# Editing a minibinder against an archaeal uL30-like protein

Target sequence: MNKLVGVVRIRGTVNVRHDTAETLKRLRLKRVNNCTILKVSKDYEGMLKTCNNYVAYGELDEEVLDKLLKKAGAEADAKKVASGEYDMKKLKELMPVRLHPPTHGYKSTKLGYKQGGDLGYMGSDINKLIKRMI

Starting binder sequence: SRIEKRILRLLKKAFRLTRKSKKYSKKQIQMALQILEEIQYLGADVEDKKLMDNVQDLEDMIDAQDVKNVKDMLKMLIRRYKRIVAQ

A model of the two together, with the target as the first chain:
Amino acid sequence: MNKLVGVVRIRGTVNVRHDTAETLKRLRLKRVNNCTILKVSKDYEGMLKTCNNYVAYGELDEEVLDKLLKKAGAEADAKKVASGEYDMKKLKELMPVRLHPPTHGYKSTKLGYKQGGDLGYMGSDINKLIKRMI
Amino acid sequence: SRIEKRILRLLKKAFRLTRKSKKYSKKQIQMALQILEEIQYLGADVEDKKLMDNVQDLEDMIDAQDVKNVKDMLKMLIRRYKRIVAQ
């Protein structure tokens, strides 16, 4: 299934390399706790690798996607967006979703997900994180 | 609570930092955004969604040089938090 990916910015910009800063800008991740929704492509995969030390990301389930769309002011439901019926260019214009900080905070903004922190790819666990941020 | 008193102190600090300006310098913006970020995390701890939404609007207003609306919103939030702390 071609699920959409949620990307949450979790580290600030102090001493960020130029290419990483530009990539965060292109993803519309201006501030910590901003979230963007994207349909994965080779270009986005490269961008996520470039930002790996600044973001948490993973595949969105239908419930979380719907909540993000509502918060962004998009009136399409998650089924419509996931099926490709919604114009992804219009969705990008609504990004970022300004999430609140997660209740009880992040585990660690300095360690990767596999190391017990929050950085990088976390698969479906991104949904648990985003639910604490709505 | 202790967290709510801290929020009030930080709101007052942001107001003092920005109240006299007609246009914010880059340094003022950086300092104000740092204060507002801390308020966001404290707001999450007390589950005050209205505060967190208002602070996100403040961040955008500061970047947009919307000096009057920044002042008005900080005054409103300070008034609101004085009442909360007094309870």

The target was an archaeal protein with the ferredoxin-like fold of large ribosomal subunit protein uL30. Its site combined a basic patch (Lys30, Arg31 and Arg98) with a loop carrying His100 and Pro101. Every structure here was computed, and each verdict on binding came from assessing those models rather than from measurement.

In the 87-residue binder, Gln40, Tyr41 and Ala44, on helix 2 and the following loop, lay against target Pro101. Helix 3 met target His100 with Lys49, Met52 and Asp53, and faced the basic patch with Gln56, Asp57, Glu59, Asp60 and Asp63.

## Asparagine in place of Lys49, tyrosine in place of Gln56, tryptophan in place of Asp57

This variant was predicted to be very harmful. In the parent sequence, the best design so far, Lys49 touched target His100, Gln56 hydrogen-bonded to target Arg98 and Leu99, and Asp57 formed a salt bridge with that arginine. The variant could not be placed reliably, so its contacts were unknown.

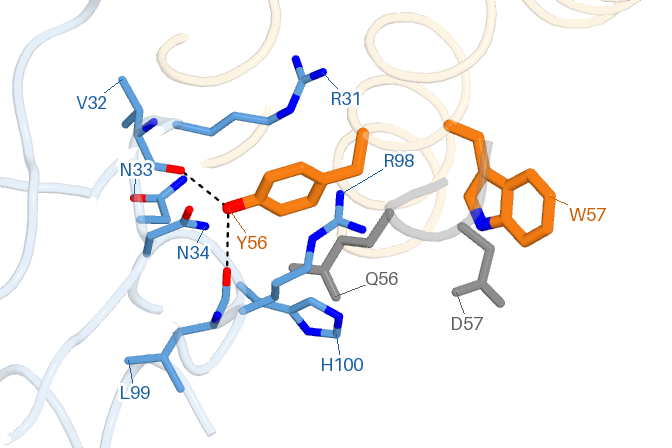
Tyrosine in place of Gln56 and tryptophan in place of Asp57 near target Arg31 and Arg98, with old side chains gray, new ones orange and target residues blue. Throughout, dashed lines are the polar contacts of just the one model drawn; the discussion ignores those that don't recur across predictions.

## Alanine in place of Asp45, serine in place of Gln56, phenylalanine in place of Asp63

These edits were predicted to destabilize the complex severely, and no dependable pose emerged. Asp63 had paired with target Lys30 and Arg31, an attraction that uncharged phenylalanine cannot reproduce.

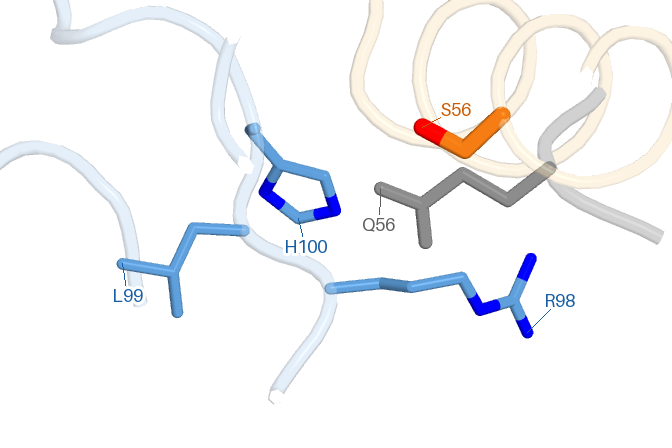
Serine in place of Gln56 beside target Arg98, Leu99 and His100.

## Arginine in place of Tyr41, methionine in place of Asp45, histidine in place of Gln56

The combination was predicted to be harmful. His56 preserved glutamine's contacts, but Arg41 only grazed target Pro101, and binder Asp60 lost its salt bridge to target Arg31.

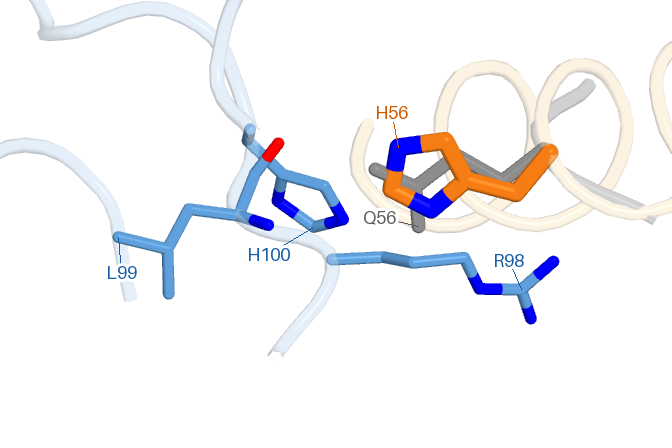
Histidine in place of Gln56 beside target Arg98, Leu99 and His100.

## Leucine in place of Ala44, methionine in place of Gln56

This pair was predicted to destabilize the complex. Leu44 added contact with target Thr103, while Met56 lay against target Arg98 and His100 without glutamine's hydrogen bonds. Their loss may have outweighed the extra packing.

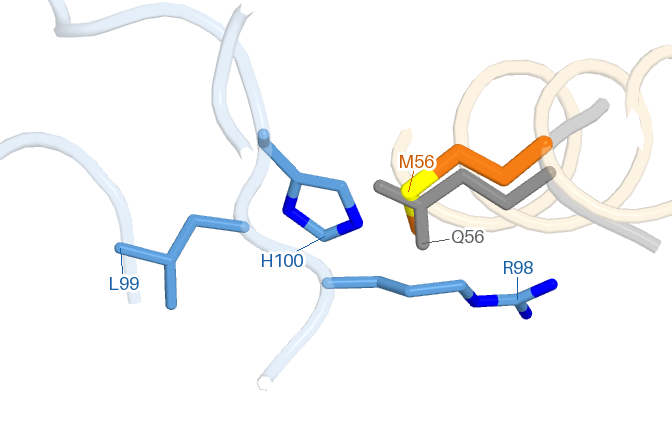
Methionine in place of Gln56 near target Arg98 and His100.

## Glutamine in place of Met52, glutamate in place of Asp57

These edits were predicted to be very harmful and left the pose uncertain. A polar amide may have suited target His100 less well than methionine, or the longer acid may have fitted target Arg98 poorly.

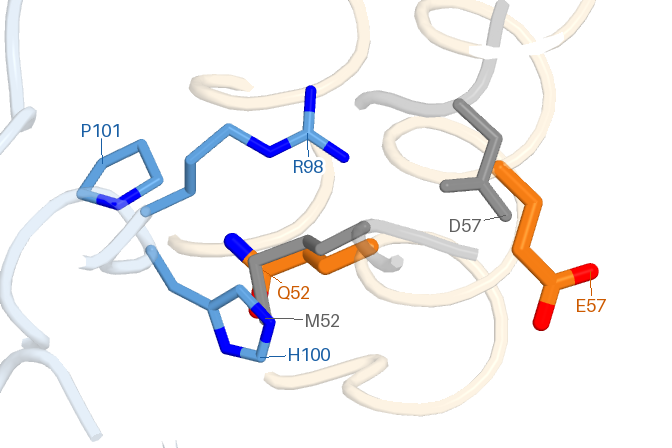
Glutamine in place of Met52 and glutamate in place of Asp57 near target Arg98 and His100.

## Leucine in place of Gln40, tryptophan in place of Tyr41, lysine in place of Gln56

The variant was predicted to destabilize the complex greatly, with no trustworthy placement. Two contacts with target Pro101 were edited, and Lys56 put a positive charge where target Arg98 could plausibly repel it.

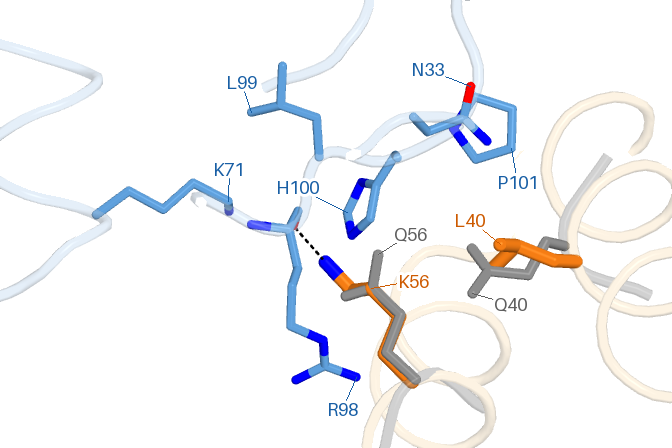
Lysine in place of Gln56 and leucine in place of Gln40 near target Arg98 and Pro101.

## Methionine in place of Gln40, tyrosine in place of Gln56, glutamine in place of Glu59

Together these were predicted to be helpful. Tyr56 kept the hydrogen bond to the target's Leu99 backbone and rested against its Arg31, Arg98 and Leu99. An aromatic ring can lie along an arginine while its hydroxyl bonds elsewhere, which may suit this patch. Met40 still touched target Pro101, and Gln59 held target Arg31 without the former salt bridge. All three entered the parent sequence, with their separate effects unresolved.

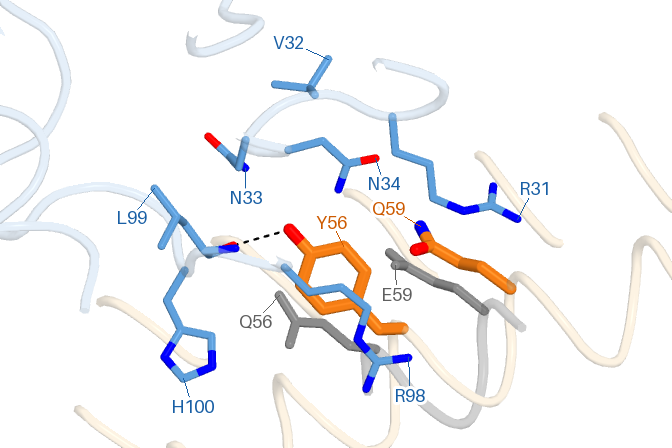
Tyrosine in place of Gln56 and glutamine in place of Glu59 near target Arg31, Arg98 and Leu99.

## Isoleucine in place of Met52, proline in place of Val67, asparagine in place of Asp72

This set was predicted to be harmful. Ile52 still met target His100, but binder Asp53 and Asp60 lost bonds to target His100 and Arg98, respectively. Positions 67 and 72 made no lasting target contact, although proline might have disturbed helix 4.

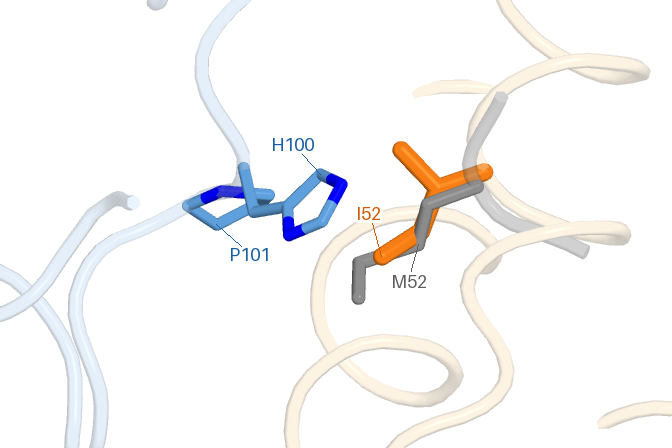
Isoleucine in place of Met52 beside target His100 and Pro101.

## Leucine in place of Ala44, arginine in place of Lys49, serine in place of Met52

These edits were predicted to destabilize the complex strongly. Leu44 reached target Pro102, and Arg49 hydrogen-bonded to target His100 and Ile134. However, little Ser52 scarcely reached the loop, and binder Tyr41 and Asp60 lost bonds to target Asn33 and Arg98, respectively. The new contacts apparently could not compensate.

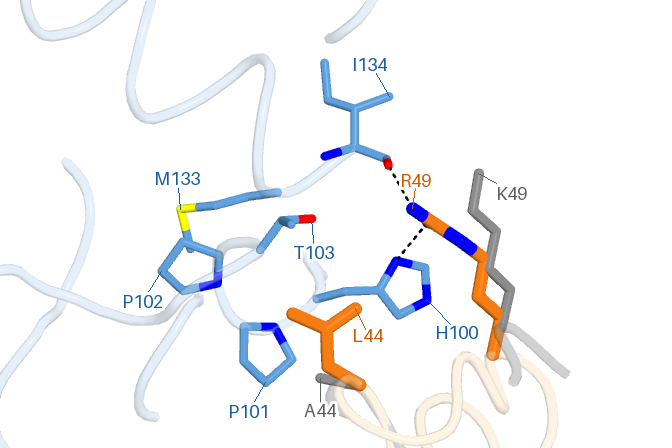
Arginine in place of Lys49 and leucine in place of Ala44 near target His100, Pro102 and Ile134.

## Threonine in place of Tyr41, glutamate in place of Lys49, aspartate in place of Tyr56

The variant was predicted to be very harmful and gave no reliable pose. It removed the rings lying against target Pro101, Arg31 and Arg98, and short polar side chains probably could not cover those surfaces.

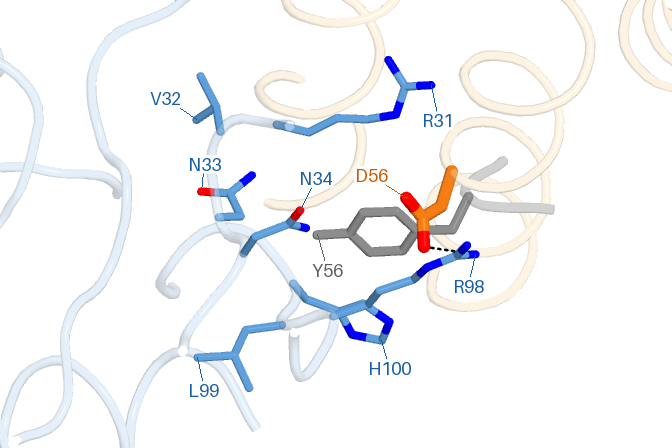
Aspartate in place of Tyr56 near target Arg31 and Arg98.

## Serine in place of Asp53, glutamine in place of Tyr56, aspartate in place of Gln59

This combination was predicted to destabilize the complex sharply. The replaced residues had engaged target Arg31 and the stretch from Arg98 to His100. Without a credible new pose, the damage could not be traced to one edit.

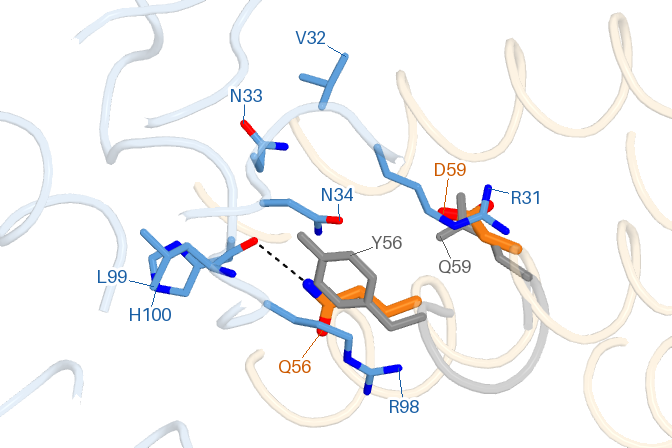
Glutamine in place of Tyr56 and aspartate in place of Gln59 near target Arg31 and Arg98.

## Methionine in place of Gly43, glycine in place of Ala44, isoleucine in place of Met52

These edits were predicted to stabilize the complex and were carried forward. The binder shifted: Ile52 touched both target His100 and Pro101, while Met43 and Gly44 skimmed that loop. On helix 2, Gln34 gained contact with target Val14, and Glu37 with target Gly12 and Thr13. Binder Tyr41 left target Asn33 and Pro101, and Asp53 lost its hydrogen bond to target His100. Removing the methyl group at position 44 may have allowed the move.

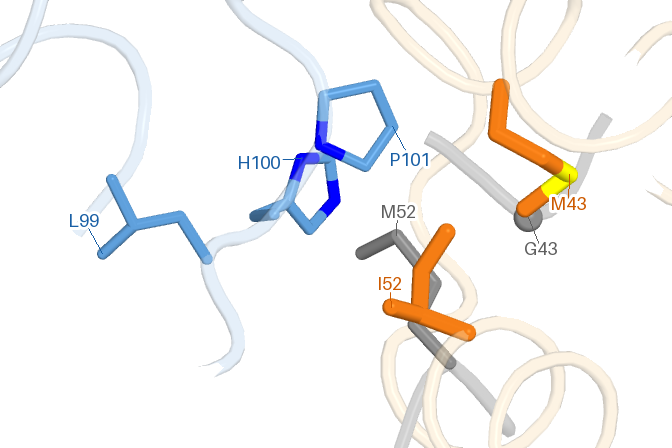
Isoleucine in place of Met52 and methionine in place of Gly43 near target His100 and Pro101.

## Phenylalanine in place of Leu51

This single edit was predicted to be helpful and joined the parent sequence. Neither side chain at this helix 3 position touched the target consistently, so the contacts did not explain the gain.

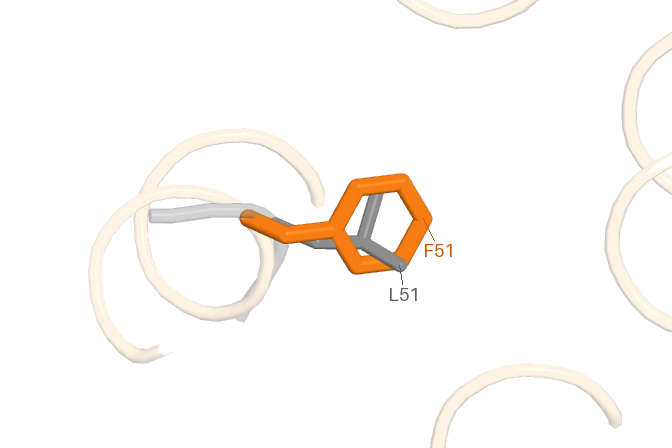
Phenylalanine in place of Leu51, with no target residue near enough to draw.

## Isoleucine in place of Leu33, glycine in place of Met43

The pair was predicted to stabilize the complex, and both edits were kept. Each position only brushed the target before and after. Nearby, the backbone of binder Val46 gained a hydrogen bond to target His100, while Asp45 lost one to target His104. Restoring glycine may have let the binder's loop settle differently.

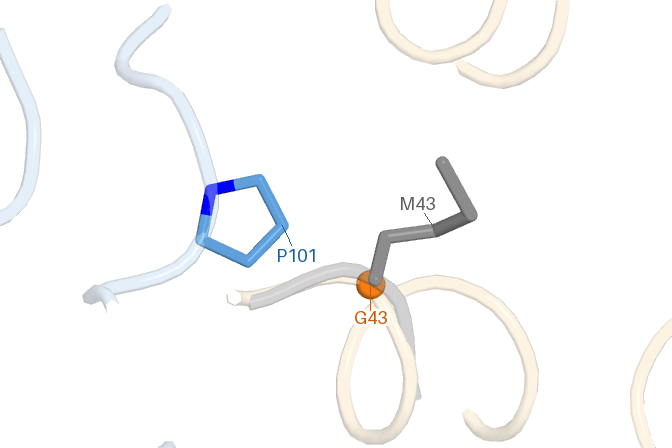
Glycine in place of Met43 near target Pro101.

## Threonine in place of Ile33, isoleucine in place of Gly44

These edits were predicted to be very harmful. Thr33 hardly touched the target. The Ile44 backbone bonded to target His100, but binder Val46 lost its own bond there, and Asp53 lost a salt bridge to target Arg98. A branched side chain may have crowded the two loops.

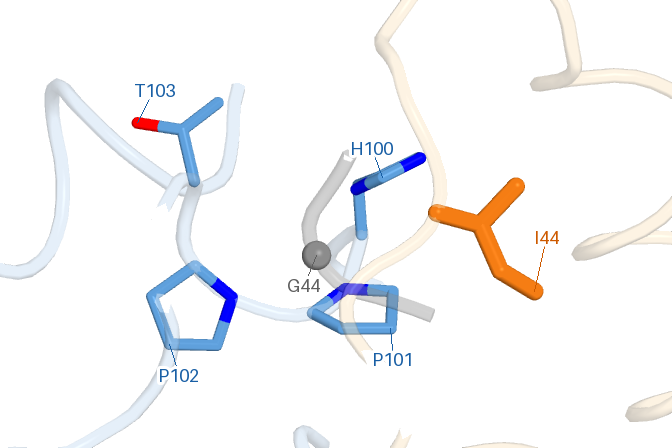
Isoleucine in place of Gly44 beside target His100 through Thr103.

## Threonine in place of Ile33, alanine in place of Asp57

This variant was predicted to be harmless, though it did not replace the parent sequence. Binder positions 53 and 57 lost their salt bridges to target Arg98, while Asp60 gained one, perhaps compensating. The tolerance of Thr33 here suggested that Ile44 had been the previous variant's main problem.

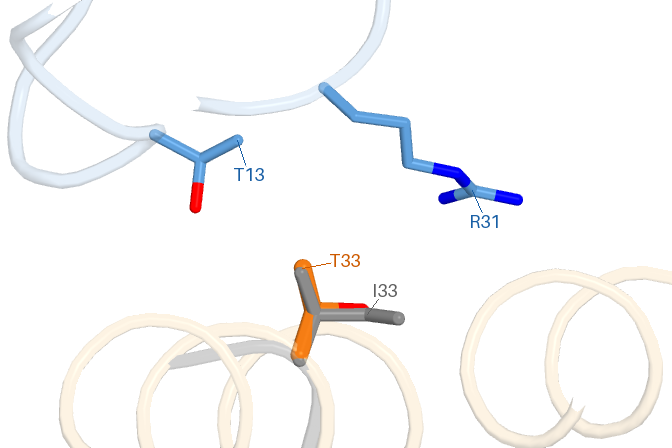
Threonine in place of Ile33 near target Thr13 and Arg31.

## Threonine in place of Tyr41, serine in place of Gly44

The edits were predicted to destabilize the complex. In the parent sequence, Tyr41 now hydrogen-bonded to the target backbone at Ile10 and Gly12 and nestled against target Val32, Tyr106 and Thr109. Thr41 kept none of this, and a new bond from Ser44 to the target's Pro102 backbone apparently fell short of replacing it.

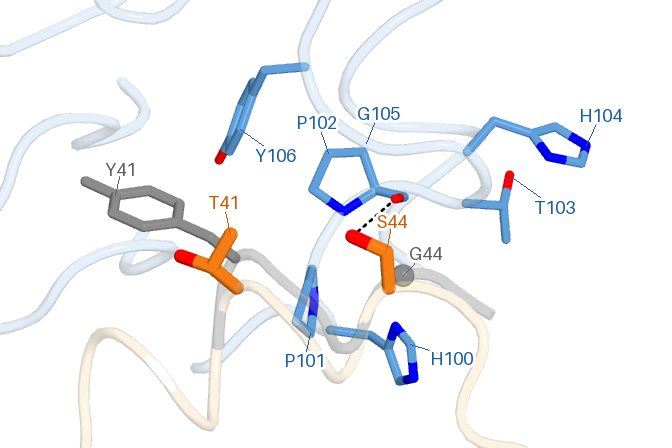
Serine in place of Gly44 and threonine in place of Tyr41 near target Pro102 and Tyr106.

## Phenylalanine in place of Tyr41, methionine in place of Val46, lysine in place of Tyr56

This set was predicted to be very harmful, and its placement was unresolved. Phe41 lacked the hydroxyl for bonding to the target backbone, and Lys56 exchanged a ring for a positive charge beside two target arginines. Either, or the loop edit, could have contributed.

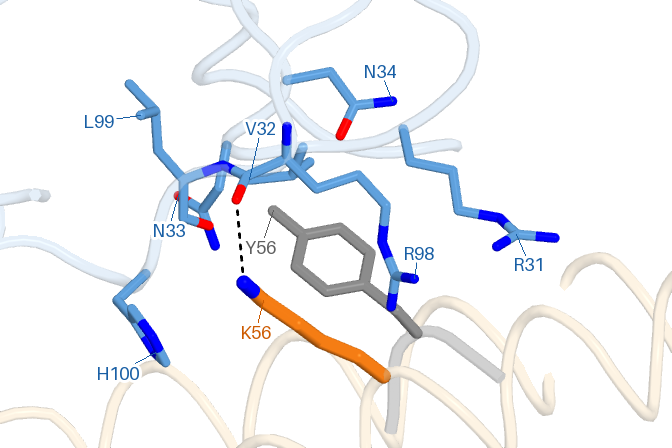
Lysine in place of Tyr56 near target Arg31 and Arg98.

## Asparagine in place of Met40, threonine in place of Asp45, glutamine in place of Val46

The variant was predicted to destabilize the complex greatly. Asn40 traded packing against target Pro101 for a backbone hydrogen bond to target Asn33. Binder positions 45 and 46 lost their bonds to the target's His104 backbone and His100, and Tyr41 lost hold of target Gly12 and Thr109, suggesting that the disturbance had spread.

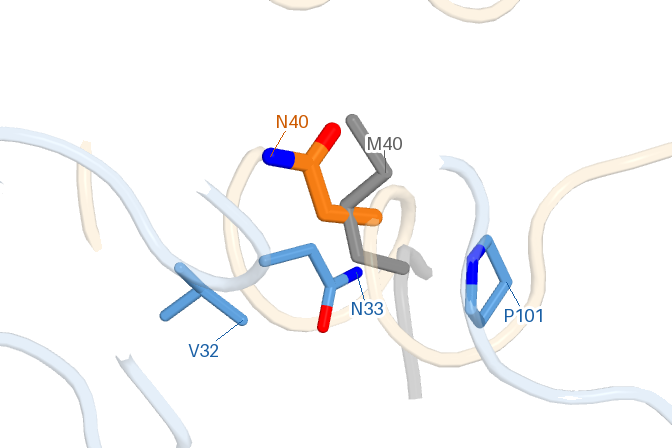
Asparagine in place of Met40 near target Asn33 and Pro101.

## The resulting design

The best design carried Ile33, Met40, Gly44, Phe51, Ile52, Tyr56 and Gln59, and was predicted to form a far more stable complex than the starting binder.

Final binder sequence: SRIEKRILRLLKKAFRLTRKSKKYSKKQIQMAIQILEEIMYLGGDVEDKKFIDNVYDLQDMIDAQDVKNVKDMLKMLIRRYKRIVAQ

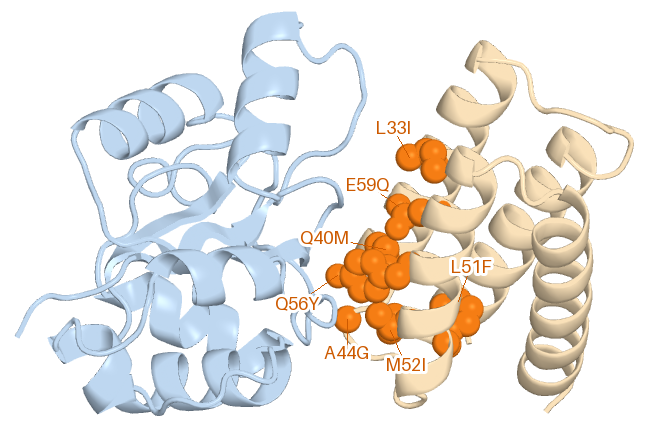
The final complex, with the target pale blue, the binder pale orange and side chains that differ from the start as orange spheres.

## What this target wants from a binder

The predictions favored a tyrosine on each contacting helix, combining packing with hydrogen bonds to the target backbone: Tyr41 beside target Val32 and Tyr106, and Tyr56 against target Arg31 and Arg98. Nonpolar Met40 and Ile52 suited the target's His100 and Pro101 loop. Binder Asp53, Asp57, Asp60 and Asp63 complemented the basic patch, though Asp57 appeared dispensable, and Glu37 engaged target Thr13. The models also favored glycines at binder positions 43 and 44, with Asp45 and Val46 bonding to the target loop, and Phe51 for reasons the contacts did not reveal.

Variants fared worse in the predictions when they removed Tyr41, placed a charge at position 56, put polar residues at 40 or 52 in exchange for nonpolar ones, or added bulk at 44. Because those edits came in combinations, each warning remains an inference.